Design review of a minibinder against a DUF6314 domain-containing protein

Target, the DUF6314 domain-containing protein: MGGFWPVADVLAHLAGRWRVERDVRDLAGGAEGRFEGVTVFGPLDGGGLLHEESGTFTWYGVTRPATRTLRFLPGDAPGTADVRFADGRPFHALDLTSGRYVADHPCAADFYRGEFTVADADHWRTVWRVGGPAKDLVLTTDYVREG

Starting minibinder, 68 residues: MTKEEALELVKEFEKEMEEVKKKSGDKVYSLPLKIEIDENGDKYLVKKMAYEIMSGRPYEFIVRIKID

Predicted starting complex, target first:
């Protein structure tokens, strides 16, 4: 409890540039991977942020440039976000007013749970768990404000 | 680099991603090959391969090669 940084306005807090370090663990197969890069939350027309992440991803011994995109729209409640995939399909809500949030996203036979924690003004963390018939993955990501 | 030389690099990239697909068991799919022209008029051969470690949230692995 005593390590969470309350965020009254998620979009205002996230806006800008963050250094990203992500560990990926396959608990079923024992493989580990790593992503290192940058996430930029830039403004969208009509409100919200475009989350654009770019860097290098090492997975199963292959290291290549990789990118990923999400859309962070204004949420239903003030200061919250409605997180969407790049194509606009719903993903999850985000409310960091307590400095912590748990998001769930069922997808076909898989189940995704994301735990979001804010350590201070310049550091937040996610832990995503992906469970399913053939999957047991943990993705741990640290975001550090750059600059 | 010539387009032909760049296509060989694309083939190598595709082989790498096919090995990741086999080892991980994850969904990997090809996006269309493109020629992109930047603001300076330079041409690039671009190949993307989508890798769905989380469904609906793919990483796009990219090779982008300047061509003549």
């Amino acid at each position: 409890m005593g390590g969470f940084w309350p965020v009254a306005d998620v979009l205002a807090h996230l806006a800008g540039r963050w250094r990203v370090e992500r560990d990926v663990r396959d608990l079923a197969g024992g493989a580990e991977g790593r992503f290192e890069g940058v996430t930029v939350f830039g403004p969208l027309d009509g409100g919200g942020l475009l989350h654009e992440e770019s860097g290098t991803f090492t997975w199963y011994g292959v290291t290549r440039p990789a990118t990923r995109t999400l859309r962070f729209l204004p949420g239903d409640a003030p200061g919250t976000a409605d997180v969407r995939f790049a194509d606009g399909r719903p993903f999850h809500a985000l409310d960091l007013t307590s400095g912590r949030y748990v998001a769930d996203h069922p997808c076909a036979a898989d189940f995704y749970r994301g735990e979001f924690t804010v350590a201070d003004a310049d550091h937040w963390r996610t832990v995503w768990r992906v469970g399913g018939p053939a999957k047991d993955l943990v993705l741990t990501t640290d975001y550090v404000r750059e600059g | 680099m010539t387009k032909e030389e760049a296509l060989e690099l694309v083939k190598e990239f595709e082989k790498e991603m096919e090995e990741v697909k086999k080892k991980s068991g994850d969904k990997v799919y090809s996006l269309p090959l493109k020629i992109e022209i930047d603001e300076n008029g330079d041409k690039y051969l671009v190949k993307k391969m989508a890798y769905e470690i989380m469904s609906g949230r793919p990483y796009e692995f990219i090779v982008r090669i300047k061509i003549d």

The site lies mostly on the target's β-strands, where aromatic residues such as F35, F57, W59, Y112 and W128 mix with the basic R22, R64, R68 and K135. The binder's first helix rests against target Y60, V62 and R64. Its fourth strand forms backbone hydrogen bonds with target P65 and T67, and the loop leading into that strand reaches toward target Y112 and W128.

All structures and binding changes described here are computed, not measured. Each design adds a mutation to the reference, meaning the best design so far, which at first is the starting sequence.

The first design carries E52D, shortening a loop glutamate that only grazes target K135. Versus the reference, it is predicted to be about an equally good binder. Aspartate stays in marginal contact with the lysine, so side-chain length seems to matter little here.

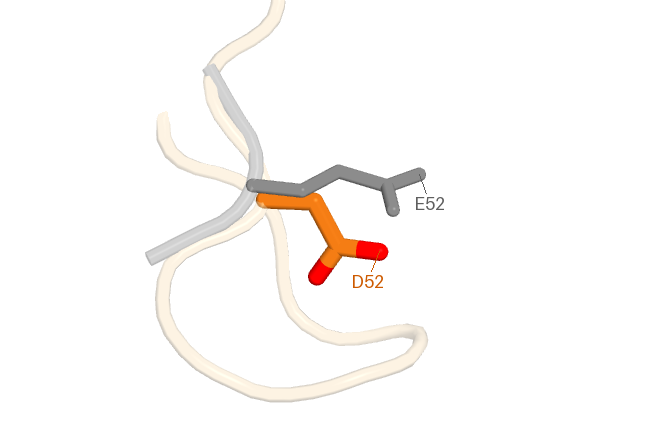
E52D, with the old side chain gray and the new one orange; target residues, blue in close-ups, are too distant to appear. Each close-up shows one of several predicted models, with close polar atoms joined by dashes; the text goes by what most predictions agree on, which may be fewer bonds.

R57N replaces a loop arginine that lies against target F85 and F91, close to the positive charges of target R22 and R68. The result is a large gain in predicted affinity, and this design becomes the reference. Asparagine fits against target R68, L70 and F85, while binder Y59 gains a hydrogen bond to target E53. Relief of charge repulsion is a likely reason.

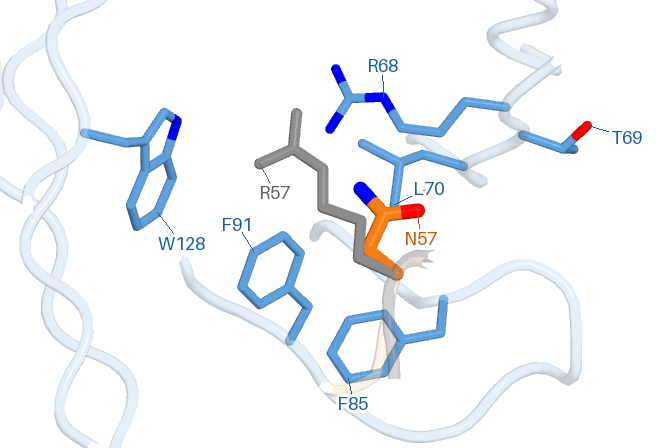
R57N among target R68, L70, F85 and F91.

E52N removes the charge from the loop glutamate, whose backbone now hydrogen-bonds to target K135. The modelled interaction loses strength against the reference. Asparagine only brushes the lysine, and binder I53 trades target W59 for L139. Since aspartate is tolerated, a negative charge near K135 may help.

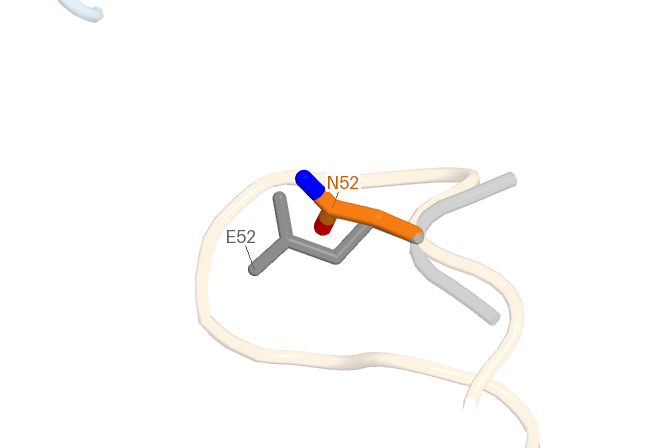
E52N, with no target residue near enough to show.

G56L puts a side chain on a loop glycine that makes only faint contact with target F85 and R89. With this mutation, binding is expected to weaken. Leucine reaches target F85, F91, H105, Y112 and W128, and binder S55 gains a hydrogen bond to target K135. The added contacts do not explain the loss; the loop may need glycine's backbone freedom.

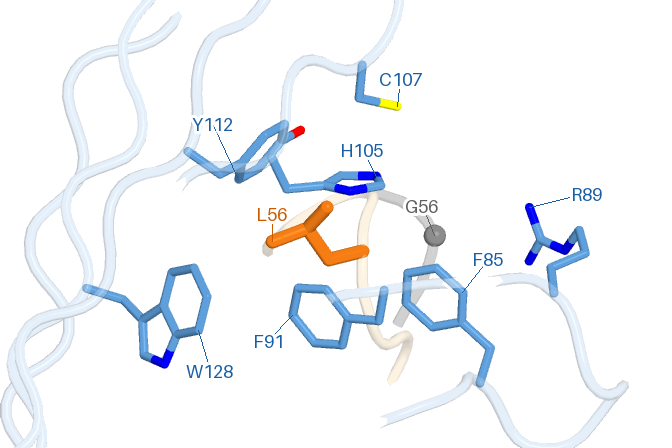
G56L with target F85, R89, F91, H105, Y112 and W128.

E16W replaces a first-helix glutamate that touches target V62 and forms a salt bridge with target R64. This design is predicted to bind about as well as the reference, which stays unchanged. Tryptophan lies against both residues, and its broad ring may make up for the lost salt bridge.

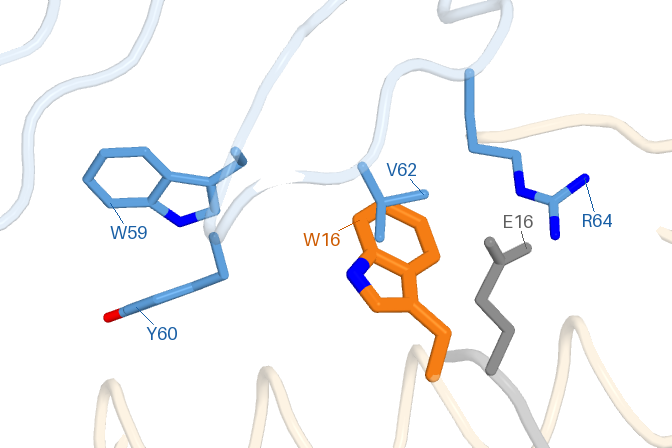
E16W near target W59, Y60, V62 and R64.

V63A trims a fourth-strand valine that scarcely reaches target R64. Predicted affinity rises, making R57N/V63A the reference. Alanine is just as peripheral, and binder S55 loses its side-chain hydrogen bond to target Y112, so the contacts leave the gain unexplained.

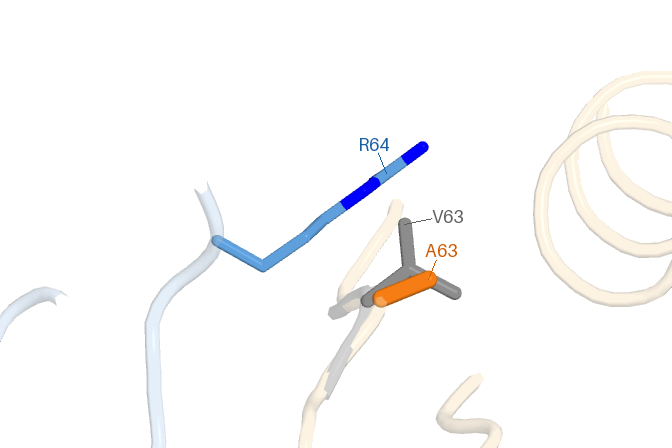
V63A beside target R64.

Y59I removes a fourth-strand tyrosine that hydrogen-bonds to target R22 and E53 and sits against target F35, F57 and R68. The computed interaction is far weaker than that of the reference. Of these partners, isoleucine keeps only F57. The position appears to use both the aromatic ring and the hydroxyl at its tip, and isoleucine has neither.

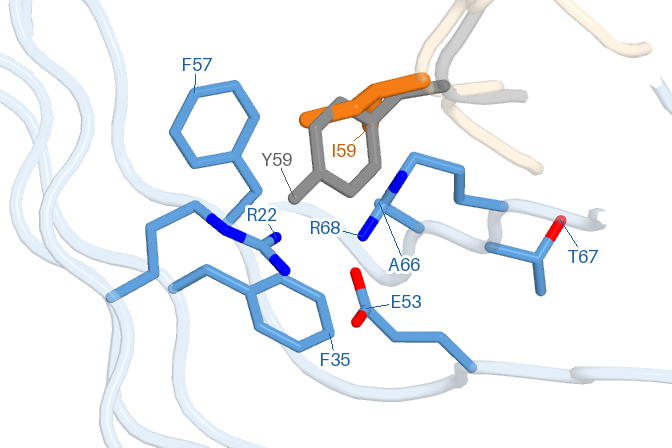
Y59I with target R22, F35, E53, F57 and R68.

V20E places a charge on the first helix, where valine nestles against target Y60 and V62. If it is introduced, binding is predicted to weaken greatly. The binder cannot be placed reliably on the target, so the new contacts are unknown. A plausible cause is the cost of pressing a carboxylate onto a largely nonpolar patch.

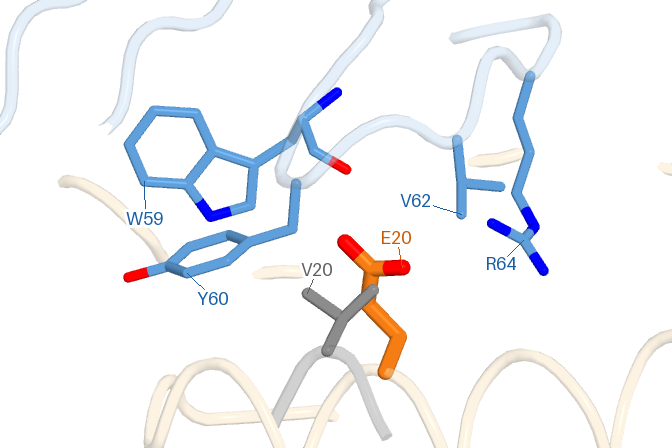
V20E near target W59, Y60, V62 and R64.

N57H puts a ring in place of the loop asparagine, which in the current reference touches target R68 and F85. The histidine design is the weaker binder in the prediction. It keeps both contacts and adds target L70, so the loss has no obvious source, though the larger side chain may fit less comfortably.

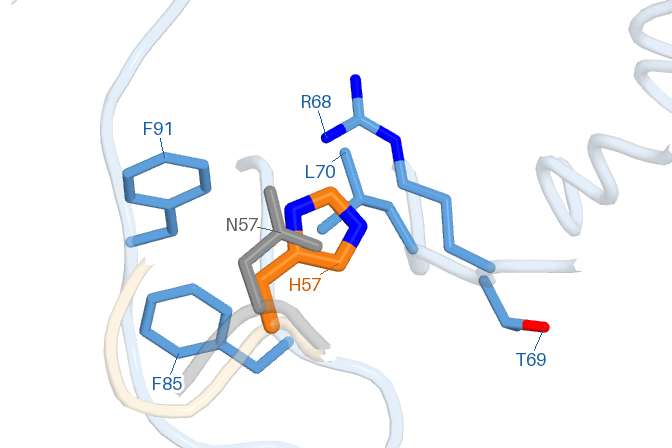
N57H among target R68, L70, F85 and F91.

E16F exchanges the helix glutamate, with its contact to target V62 and salt bridge to target R64, for phenylalanine. The outcome is a loss of predicted affinity. The ring touches both residues, but binder V20 leaves target V62 and binder Y59 loses its bond to target E53. Phenylalanine may compensate for the salt bridge less well than the larger tryptophan.

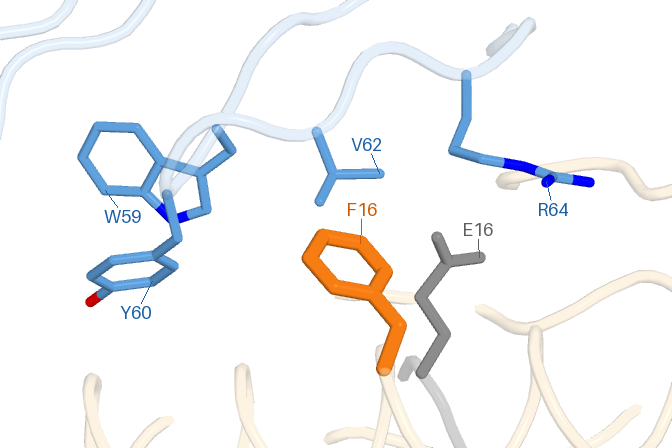
E16F near target W59, Y60, V62 and R64.

Y59D substitutes a short acid for the strand tyrosine that engages target R22, F35, E53, F57 and R68. The modelled interaction loses a great deal of strength against the reference. Aspartate touches F57 and forms a salt bridge with R68, but the hydrogen bonds and the F35 contact disappear. A charge pair seems a poor substitute for tyrosine's reach and ring.

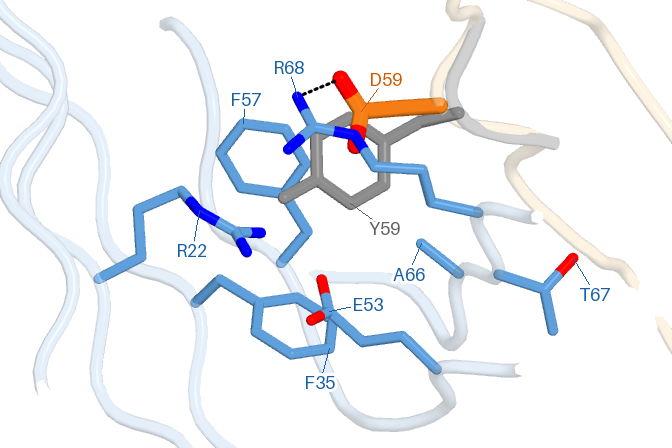
Y59D with target R22, F35, E53, F57 and R68.

S55G strips the side chain from a loop serine that rests on target Y112 and hydrogen-bonds to it through the backbone. With glycine here, binding is expected to fall sharply. Little contact with Y112 remains, and neighboring binder M54 loses its hold on that ring too. Serine probably helps keep the loop in shape against the target.

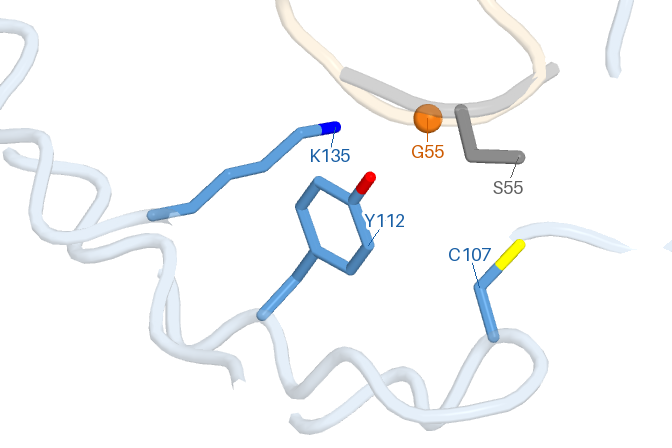
S55G beside target C107, Y112 and K135.

F61D replaces a fourth-strand phenylalanine seated against target F57, R64 and A66. Compared with the reference, this is predicted to be a much weaker binder. Aspartate forms a salt bridge with R64 but gives up F57 and A66, suggesting that nonpolar coverage is worth more here than a matching charge.

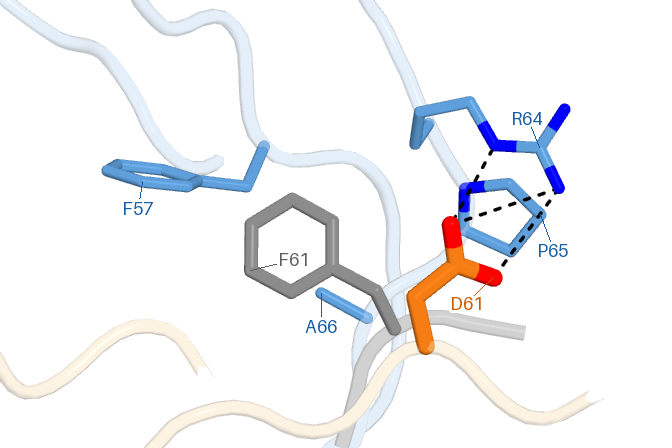
F61D with target F57, R64, P65 and A66.

E16I brings a branched, nonpolar residue to the helix position where glutamate meets target V62 and pairs with target R64. Predicted affinity drops steeply. Isoleucine retains only V62, and binder M54 and Y59 lose their links to target V130 and E53, respectively. Glutamate, tryptophan and phenylalanine all reach R64, which may be why they fare better.

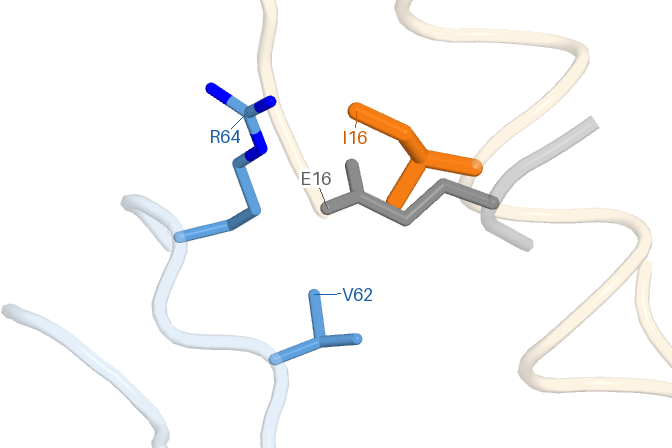
E16I beside target V62 and R64.

N57W greatly enlarges the loop asparagine lying against target R68 and F85. The computed interaction falls far short of the reference. Tryptophan contacts target R22, R68, W128 and L139, while binder M54 loses W128. The bulky ring seems to intrude on the methionine's space, and together with the histidine result this points to a preference for a compact residue.

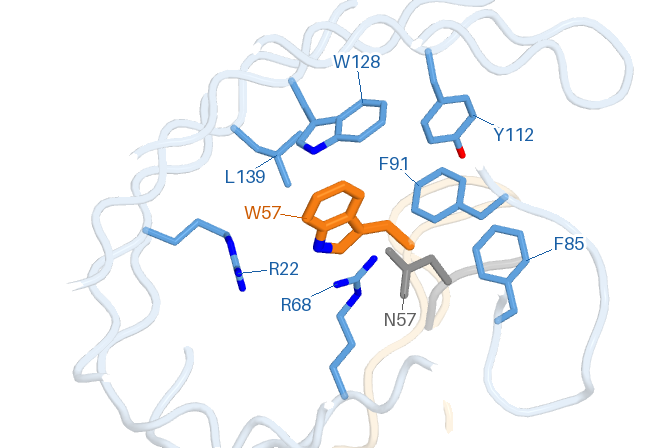
N57W among target R22, R68, F85, W128 and L139.

F61E swaps the strand phenylalanine covering target F57, R64 and A66 for glutamate. With this change, binding is predicted to weaken. Glutamate finds no stable partner and the binder shifts, its F13 leaving target R64 as its V20 and S24 move onto target W59. As with aspartate, losing a nonpolar anchor is the likely cause.

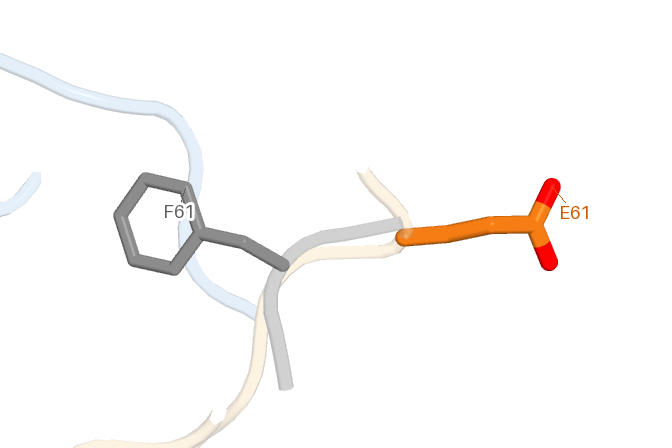
F61E, with the old binder overlaid on the new pose and no target residue near enough to show.

E60I changes a fourth-strand glutamate whose backbone pairs with that of target T67. The design is predicted to be roughly as good a binder as the reference and is not carried forward. Isoleucine preserves the hydrogen bond, as one would expect if this position contributes mainly through its backbone.

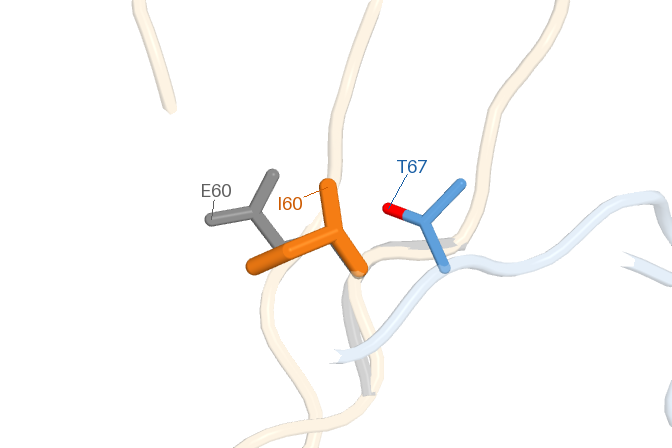
E60I beside target T67.

Y51V shrinks a third-strand tyrosine that leans on target W59 and hydrogen-bonds to it. It brings a gain in predicted affinity and joins the reference. Valine hardly reaches W59, but binder D26 now hydrogen-bonds to that tryptophan, giving up a salt bridge with target K135. Binder E52 gains a backbone bond to K135, and binder I53 settles on target F57. The smaller residue may let the surrounding loops seat better.

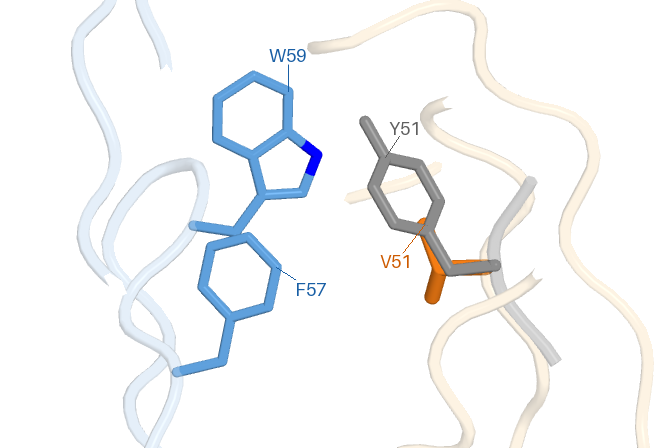
Y51V beside target F57 and W59.

The best design overall is Y51V/R57N/V63A, predicted to bind far better than the start and modelled with a confident interface.

Its sequence: MTKEEALELVKEFEKEMEEVKKKSGDKVYSLPLKIEIDENGDKYLVKKMAVEIMSGNPYEFIARIKID

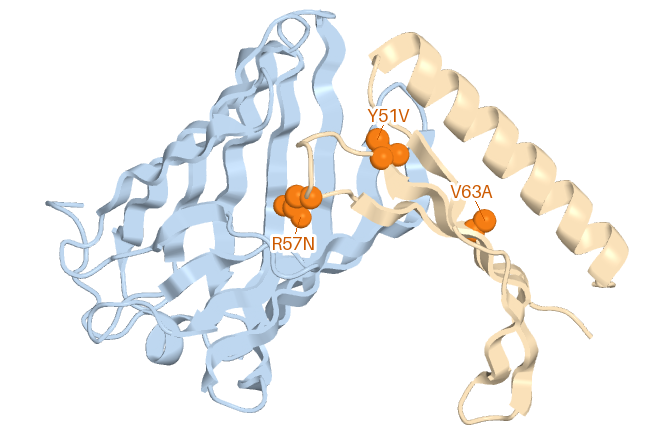
The final complex, with the target pale blue, the binder pale orange and the side chains changed by Y51V/R57N/V63A as orange spheres.

The predictions favor a binder that pairs a strand with target P65 and T67 and anchors it with aromatic side chains: tyrosine at binder position 59, bonding to target R22 and E53, and phenylalanine at 61, covering target F57 and A66. In the binder's loop they favor an acid at 52, serine at 55, glycine at 56 and a compact, neutral asparagine at 57, with I53 and M54, neither of them varied, supplying nonpolar contact. On its helix they favor valine at 20 and either glutamate or tryptophan at 16, facing target R64. Smaller residues suit binder positions 51 and 63, while 60 accepts glutamate or isoleucine.

The predictions argue against arginine or bulky rings at binder position 57, isoleucine or phenylalanine at 16, and glutamate at 20. They also disfavor trading either aromatic anchor for an acid, even when the acid forms a salt bridge with one of the target's arginines.